# Editing an antibody Fv against a resolvase/invertase-type recombinase protein

The target is a protein annotated as containing a resolvase/invertase-type recombinase catalytic domain, and the binder is an antibody Fv.

Target sequence: MPAAGETERAPNIGKAVWESAGERAKSEGLPLIWIMSRALTDYAAGALTLSRTTASSEAGPRRGRTIFATDTVWTSAGRRRAKDQVRSMSALCEILLDAYARGEIHPYACMVTTAQRDELKQTTPAPVAA

Starting Fv: VH: QVQLQQSGAELVKPGASVKLSCKASGYTFTELWIYWVKQRPGQGLEWIGEINTENGGTNFNEKFKSKATLTVDKSSSTAYMQLSSLTSEDSAVYYCTRNLAGGYWGQGTLVTVSA VL: DIQMTQSPASLSVSVGETVTITCRASENINFELAWYQQKQGKSPQLLVYAASSLADGVPSRFSGSGSGTQYSLKINSLQSEDFGSYYCQHDYSWDITFGGGTKLEIK

Structure prediction before any mutation:
């Protein structure tokens, strides 16, 4: 289903974390921006639990990385990350991407083989959350 | 309503410098980076660099690293790009945009370098 | 750096026709590709992000597709307001690169 009411966001993400998450996304055949948006949505909904409050790698340059999220998802994630003592939305998004890169979370775990993901990308307007 | 309002056209001599402005409104200026893009007449688009509007940190296309200087003024929600040592190769329209895969661009500033 | 080769460089077509514009990357950019429209005298506007996601407010006659190194923008049933230039852009690597553009002209 299309995600009405999404606006662009630009969490600041370190190059090392982005590249590591990107390599996993590439091996799974999924757009990293979809992975970020899904992980953030699942966190906001309580479906993900953080195992740490900082990302594992910090050195190097940073860049604002575009994602799309509704005000509801962004605000809910903001309230929850404050309770989890994560310092900012950028830190939260970086922690989620680092967890993905490390294999600690699987935002699309219900997705099947790489071949089925390739078929899904060619024919489906959005990833199946269900 | 999100808007990026750029400064007016510039006619400058070779060797001079010019400072272009990009004033943001309709969103929290410090939440999104500002990117700068060059377009020569009848040609395509070229990324120049970007600035973190919260802390002033920058990234550059290596081609433009010695040509462009990026700054911000948070109190006026304005980003600036200074182009130095101008040559005819710098004659172009210069755009600012927030979030490079985002939907909001300034209207562009024409810079003409002429002896 | 990743090279972006966009084709065709120009097209002359009529209202109501369907067109496809392609963009080839020199290496796998894993869907990190956007499409922009630039009407004459105006700034670029985002049409598609993440290869296939339609930006808010963009008519459904526009669609993006592709994977790996090959990406396409399809415009069904062209309207008069669709004439202009189209650019692809990647941000997979640290350096950001645009395609050379496709000028879409009325026949």
């Amino acid at each position: 289903m299309p995600a009405a009411g999404e606006t662009e966001r630009a969490p600041n993400i370190g190059k090392a974390v982005w590249e590591s998450a990107g390599e996993r996304a590439k091996s799974e055949g999924l757009p990293l921006i979809w992975i970020m948006s899904r992980a953030l949505t699942d966190y906001a909904a309580g479906a993900l639990t953080l195992s740490r409050t900082t990302a594992s790698s910090e050195a190097g340059p940073r860049r604002g990385r575009t994602i799309f999220a509704t005000d509801t998802v962004w605000t809910s994630a903001g309230r929850r990350r404050a309770k989890d003592q994560v310092r900012s939305m950028s830190a939260l998004c970086e922690i989620l991407l680092d967890a993905y890169a490390r294999g600690e979370i699987h935002p699309y775990a219900c997705m099947v083989t790489t071949a089925q993901r390739d078929e899904l990308k060619q024919t489906t307007p959005a990833p199946v959350a269900a | 309503q999100v808007q990026l309002q750029q400064s007016g056209a510039e006619l400058v001599k070779p060797g001079a410098s010019v400072k272009l402005s990009c004033k943001a409104s309709g969103y929290t200026f410090t939440e999104l980076w500002i990117y700068w893009v060059k377009q020569r007449p009848g040609q395509g688009l070229e990324w120049i660099g970007e600035i973190n509007t919260e802390n002033g940190g920058t990234n550059f296309n290596e081609k433009f690293k010695s040509k462009a200087t990026l700054t911000v003024d948070k109190s006026s929600s304005t980003a600036y790009m200074q182009l130095s040592s101008l040559t005819s190769e710098d004659s172009a329209v210069y755009y600012c945009t927030r979030n490079l895969a985002g939907g909001y661009w300034g209207q562009g500033t024409l810079v003409t370098v002429s002896a | 750096d990743i090279q972006m080769t966009q084709s065709p460089a120009s097209l002359s077509v009529s209202v109501g026709e369907t067109v496809t514009i392609t963009c080839r990357a020199s290496e796998n950019i894993n869907f990190e590709l956007a499409w922009y429209q630039q009407k004459q005298g105006k700034s670029p506007q985002l049409l598609v992000y993440a290869a296939s996601s339609l930006a808010d407010g963009v008519p459904s006659r526009f669609s993006g597709s592709g994977s790996g190194t090959q990406y396409s923008l399809k415009i069904n049933s062209l309207q008069s307001e669709d004439f202009g230039s189209y650019y692809c852009q990647h941000d997979y690597s640290w350096d950001i690169t645009f395609g050379g553009g496709t000028k879409l002209e009325i026949k």

The site combines a strand region around Glu8 to Asn12, a helical stretch from Lys15 to Trp34 broken by a short loop, and a strand-and-loop segment from Pro61 to Phe68. All structures and binding effects here are computed predictions, and none has been measured.

Binder residues carry HC (heavy chain) or LC (light chain), and residues without either prefix belong to the target. Numbering runs sequentially along each chain and follows no antibody scheme. Each candidate is built on, and compared with, the best design so far, called the parent.

## LC W94S

LC W94S ranks far worse than the parent. In CDR-L3, LC Trp94 lies against Lys15, Pro61, Arg62 and Arg63, and its backbone hydrogen bonds to Arg63. The serine candidate cannot be placed reliably on the target, so its contacts are unknown. An indole offers a broad face to long basic side chains, and serine probably leaves too much of that surface uncovered.

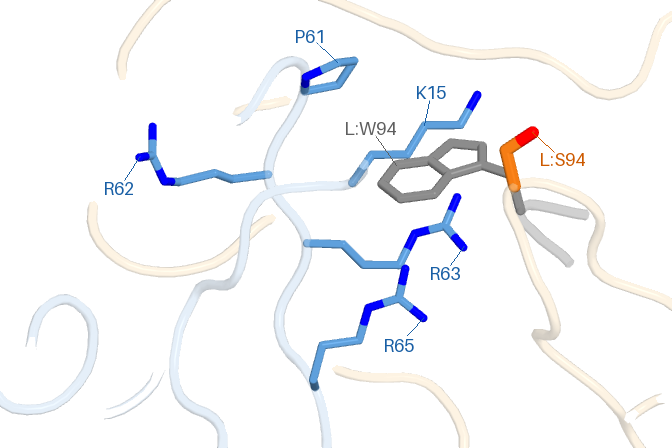
LC W94S near target Lys15, Pro61, Arg62, Arg63 and Arg65, with the old side chain in gray, the new one in orange and target residues in blue. Here and below, any dashes link polar atoms that lie close in one sampled model; the text goes by what most predictions agree on, which may be fewer bonds.

## LC F31T

LC F31T is predicted to bind worse. The ring of LC Phe31, in CDR-L1, covers the target loop at Gly29, Leu30 and Pro31, whereas threonine only grazes Pro31. Glycine and proline make good resting places for a flat ring, and a short branched side chain seems unable to span them.

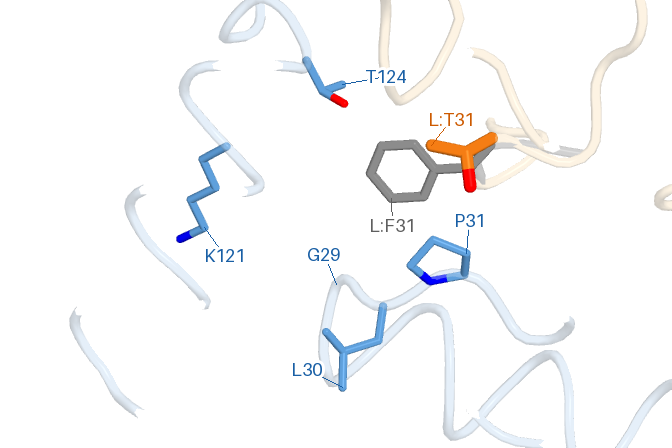
LC F31T beside target Gly29, Leu30 and Pro31.

## LC F31I and LC E32M

Together, LC F31I and LC E32M are predicted to be severely damaging. Isoleucine keeps Pro31 but gives up Gly29 and Leu30. Methionine settles against Trp18 and Ile33, where the glutamate only brushed Trp18 and target Leu32, and LC Tyr92 gains a hydrogen bond to the Trp18 backbone.

These gains do not rescue the candidate. Losing the ring again is a plausible cause, but the cost cannot be divided between the two edits.

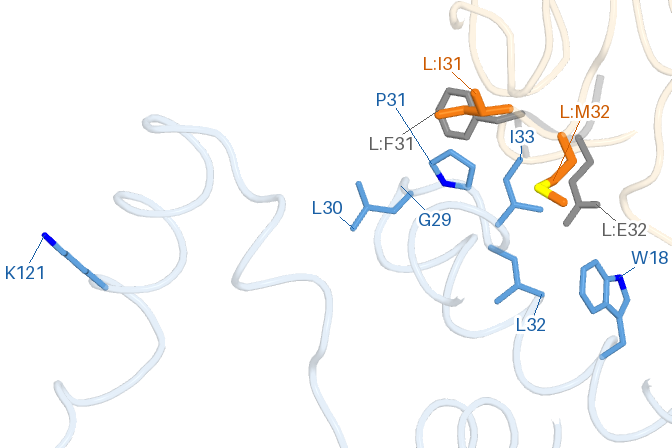
LC F31I and LC E32M with target Trp18 and the stretch from Gly29 to Ile33.

## HC N99I

HC N99I ranks worse. In CDR-H3, HC Asn99 both touches Thr66 and hydrogen bonds to it. Isoleucine stays against Thr66 and reaches Glu8, but the hydrogen bond disappears, and HC Leu32 loses contact with Arg9. The likely lesson is that a polar partner suits this threonine better than extra hydrocarbon from this position.

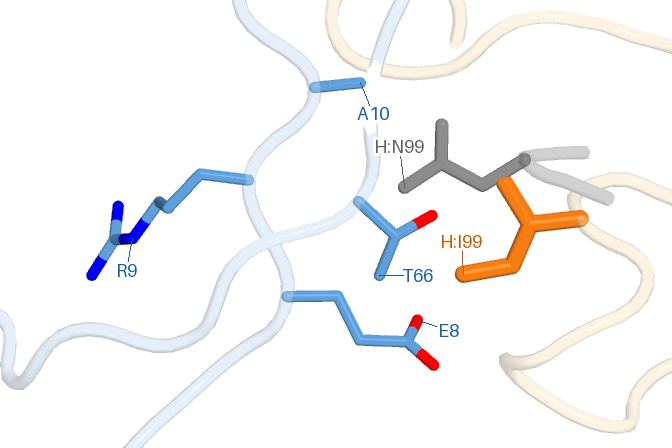
HC N99I among target Glu8, Arg9, Ala10 and Thr66.

## HC G103I

HC G103I is predicted to stabilize the complex. The CDR-H3 glycine offers only a backbone hydrogen bond to Glu8. Isoleucine preserves that bond and adds side-chain contact with the same residue, while HC Asn99 gains its own hydrogen bond to Glu8. HC Leu32 again loses Arg9, so that loss is evidently affordable.

The new side chain probably fills spare room and may also stiffen the loop. This candidate becomes the parent.

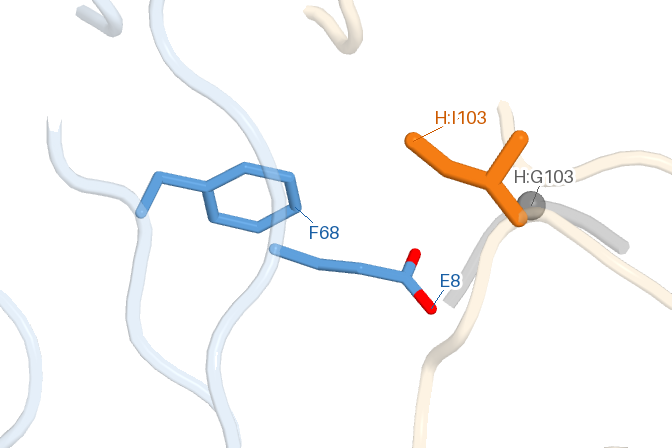
HC G103I near target Glu8 and Phe68.

## LC S93V

LC S93V is predicted to be tolerated, with no clear change in rank. Valine replaces the CDR-L3 serine's hydrogen bond to Glu19 with a nonpolar contact and retains the backbone bond to Arg65. Next door, LC Tyr92 loses its hydrogen bond to Glu23. Neither glutamate bond appears to be essential, and the parent keeps its serine.

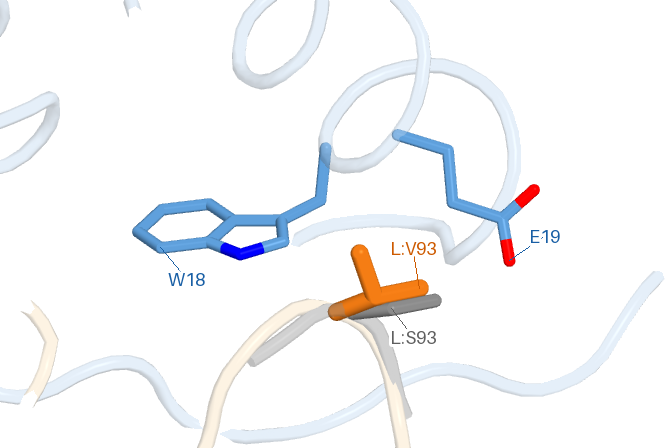
LC S93V beside target Trp18 and Glu19.

## LC Y49R

With LC Y49R, the candidate ranks about level with the parent. This framework tyrosine contacts Pro2 and Phe68 in the current parent, and arginine retains only Phe68. LC Phe31 also loses Gly29, and the hydrogen bonds from LC Asp91 to Arg65 and from LC Ser93 to Glu19 vanish.

Arginine's flat guanidinium can rest on an aromatic ring, which may let it stand in for tyrosine, though the contacts do not explain why the other losses cost so little. The edit is not kept.

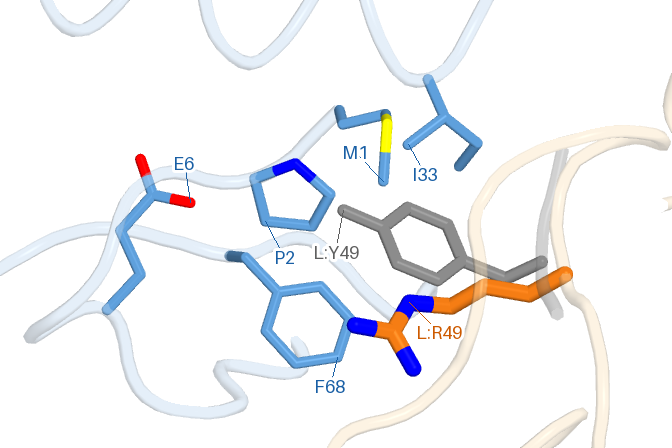
LC Y49R with target Pro2, Ile33 and Phe68.

## HC A101L

HC A101L is predicted to bind better. The CDR-H3 alanine hardly reaches Thr66, whereas leucine sits against it and forms a backbone hydrogen bond to it. The longer side chain plausibly closes a gap and seats the loop where its backbone can pair with the target. The edit joins HC G103I in the parent.

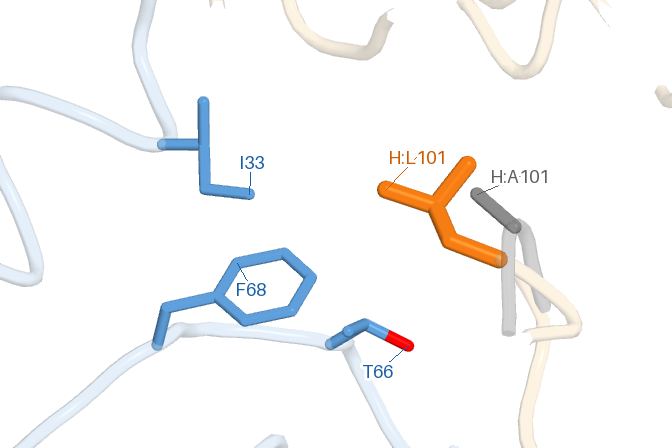
HC A101L near target Ile33, Thr66 and Phe68.

## LC S93Q

LC S93Q leaves predicted binding essentially unchanged. Glutamine lies along Glu19 instead of hydrogen bonding to it, reaches Glu23 with a new hydrogen bond, and keeps the backbone bond to Arg65. Serine, valine and glutamine all share that backbone interaction and rank alike, suggesting that the side chain matters little here. Serine stays.

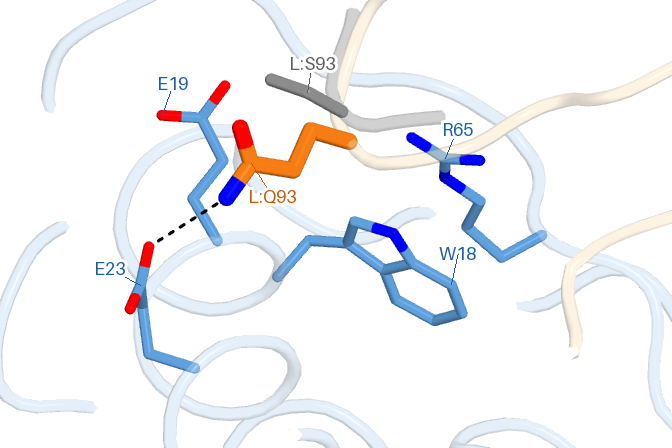
LC S93Q with target Trp18, Glu19, Glu23 and Arg65.

## HC I103K

HC I103K ranks much the same as the parent. In the current parent, HC Ile103 rests against Phe68, and lysine does too. Elsewhere, HC Tyr35 loses its hydrogen bond to the Gly64 backbone, HC Asn99 leaves Glu8, and HC Leu101 loses its backbone bond to Thr66.

Lysine's aliphatic stem may substitute for isoleucine, which would mean that having a sizeable side chain counts for more than its identity. Isoleucine is retained.

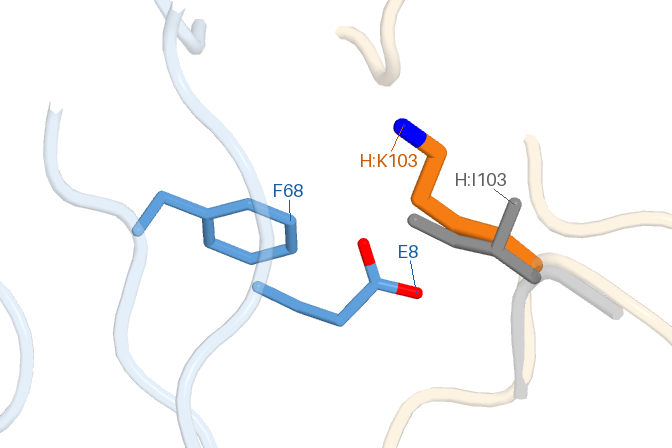
HC I103K near target Glu8 and Phe68.

## HC W33L and LC Y92D

The combination of HC W33L and LC Y92D is predicted to destabilize the complex greatly. In CDR-H1, HC Trp33 hydrogen bonds to Asn12 and spreads over Asn12, Arg62, Arg63 and Gly64, while leucine reaches only Gly64. In CDR-L3, LC Tyr92 touches and hydrogen bonds to Lys26, but aspartate leaves that lysine and only skims Trp18 and Arg65.

HC Asn59 loses its bond to the Arg62 backbone and LC Ser93 its bonds to Glu19 and Arg65, although HC Leu101 gains Phe68. Both replacements look too short to do the aromatic residue's job, but neither can be blamed alone.

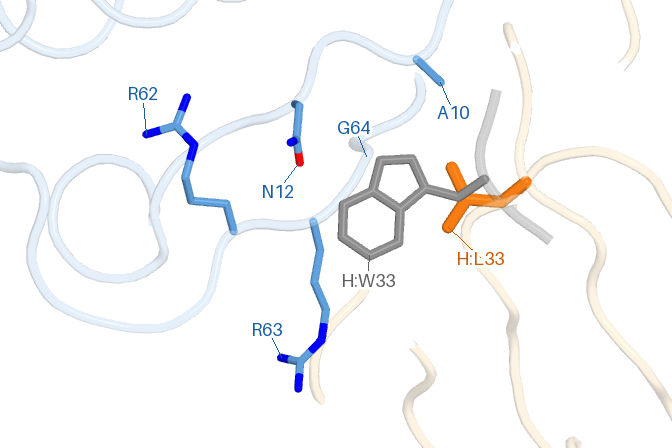
HC W33L with target Asn12, Arg62, Arg63 and Gly64.

## LC N30K

LC N30K ranks far below the parent. In CDR-L1, LC Asn30 leans on Lys26 and hydrogen bonds to the backbone of Ala25 and Leu30, where the helix ends. Lysine still touches Lys26, but loses those bonds and brings two positive charges together.

LC Tyr92 loses its bond to Lys26, and LC Ser93 its bonds to Glu19 and Arg65, while LC Glu32 gains one to the target Leu32 backbone. Repulsion probably compounds the loss of a well-fitted amide.

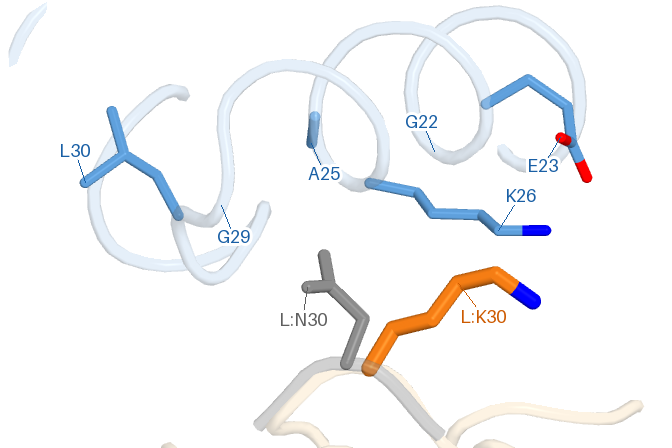
LC N30K beside target Ala25, Lys26 and Leu30.

## LC N30D

LC N30D is predicted to bind worse, though by less than the lysine version. Aspartate stays against Lys26 and hydrogen bonds to its backbone, but the bonds to Ala25 and Leu30 are gone. LC Ser93 and LC Glu32 change contacts as they do with lysine.

Since an opposite charge also falls short, electrostatics alone cannot explain this position. Asparagine's compact amide can donate hydrogen bonds to backbone carbonyls, which a carboxylate cannot, and it probably fits the helix end better than either replacement.

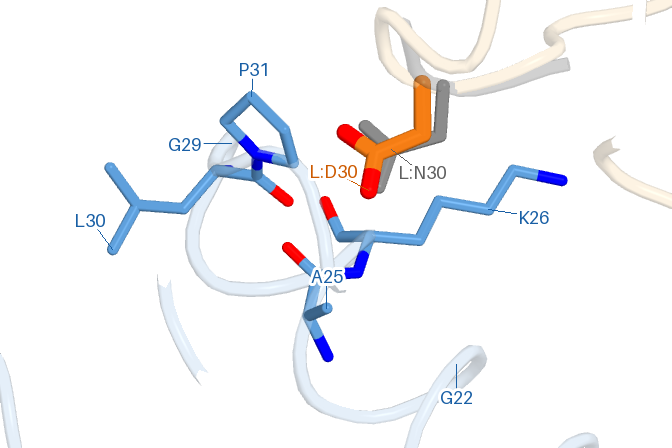
LC N30D beside target Ala25, Lys26 and Leu30.

## LC W94L and LC I96Y

Pairing LC W94L with LC I96Y is predicted to be strongly damaging. Leucine keeps Lys15, Arg63 and the backbone bond to Arg63, but abandons Pro61, Arg62 and Arg65. Tyrosine preserves the CDR-L3 isoleucine's contact with Arg63 and adds a hydrogen bond to it.

The heavy chain's contacts shift too. HC Asn59 gains Arg63, but HC Glu50 no longer lies against it, HC Trp33 loses Arg62, and HC Tyr35 loses its bond to Gly64. The result fits the earlier sensitivity of LC Trp94, although crowding by the tyrosine could also contribute.

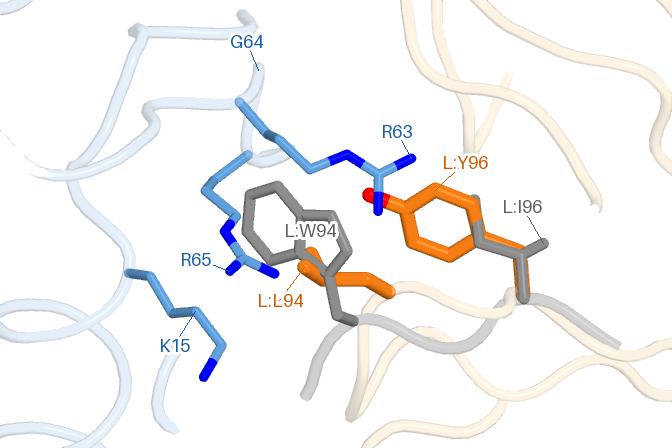
LC W94L and LC I96Y near target Lys15, Arg63, Gly64 and Arg65, with the old binder laid onto the new pose.

## HC L32F and LC D56Y

Made together, HC L32F and LC D56Y are predicted to be advantageous. In CDR-H1, phenylalanine keeps the leucine's contacts with Arg9 and Ala10 and extends to Glu8. In CDR-L2, the aspartate scarcely meets Ala4, whereas tyrosine rests on Pro2. Each ring plausibly covers more of the target's N-terminal stretch, but either edit could supply the gain. Both are kept.

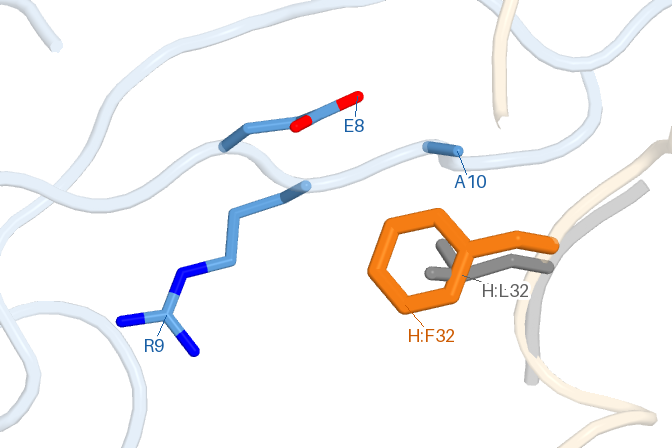
HC L32F against target Glu8, Arg9 and Ala10.

## The resulting design

The best design carries HC L32F, HC A101L, HC G103I and LC D56Y. It ranks far better than the starting Fv, and its interface is predicted with confidence.

Final Fv: VH: QVQLQQSGAELVKPGASVKLSCKASGYTFTEFWIYWVKQRPGQGLEWIGEINTENGGTNFNEKFKSKATLTVDKSSSTAYMQLSSLTSEDSAVYYCTRNLLGIYWGQGTLVTVSA VL: DIQMTQSPASLSVSVGETVTITCRASENINFELAWYQQKQGKSPQLLVYAASSLAYGVPSRFSGSGSGTQYSLKINSLQSEDFGSYYCQHDYSWDITFGGGTKLEIK

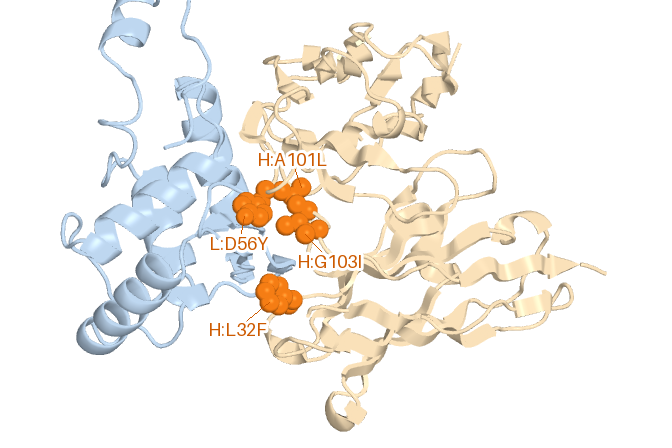
The whole final complex, with the target in pale blue, the binder in pale orange and side chains that differ from the start as orange spheres.

## What this target wants from a binder

The predictions favor broad aromatic side chains at LC Trp94, over Lys15 and Pro61 to Arg63, and at LC Phe31, over Gly29 to Pro31. HC Trp33 and LC Tyr92 also look worth preserving, though they are only changed together. The salt bridges from HC Glu50 to Arg63 and from HC Arg98 to Glu8 are present in both the starting and final designs, but are untested.

Small amides are favored at LC Asn30, for the backbone at the helix end, and at HC Asn99, for Thr66. Predicted gains come from adding bulk where contact is sparse: leucine at HC 101, isoleucine or a comparable side chain at HC 103, and rings at HC 32 and LC 56 as a pair. LC 93 and LC 49 accept the alternatives tried without benefit.

The predictions argue against shrinking the aromatics at LC 94 and LC 31, trading the Thr66 hydrogen bond at HC 99 for hydrocarbon, or putting either charge at LC 30, especially a positive one next to Lys26.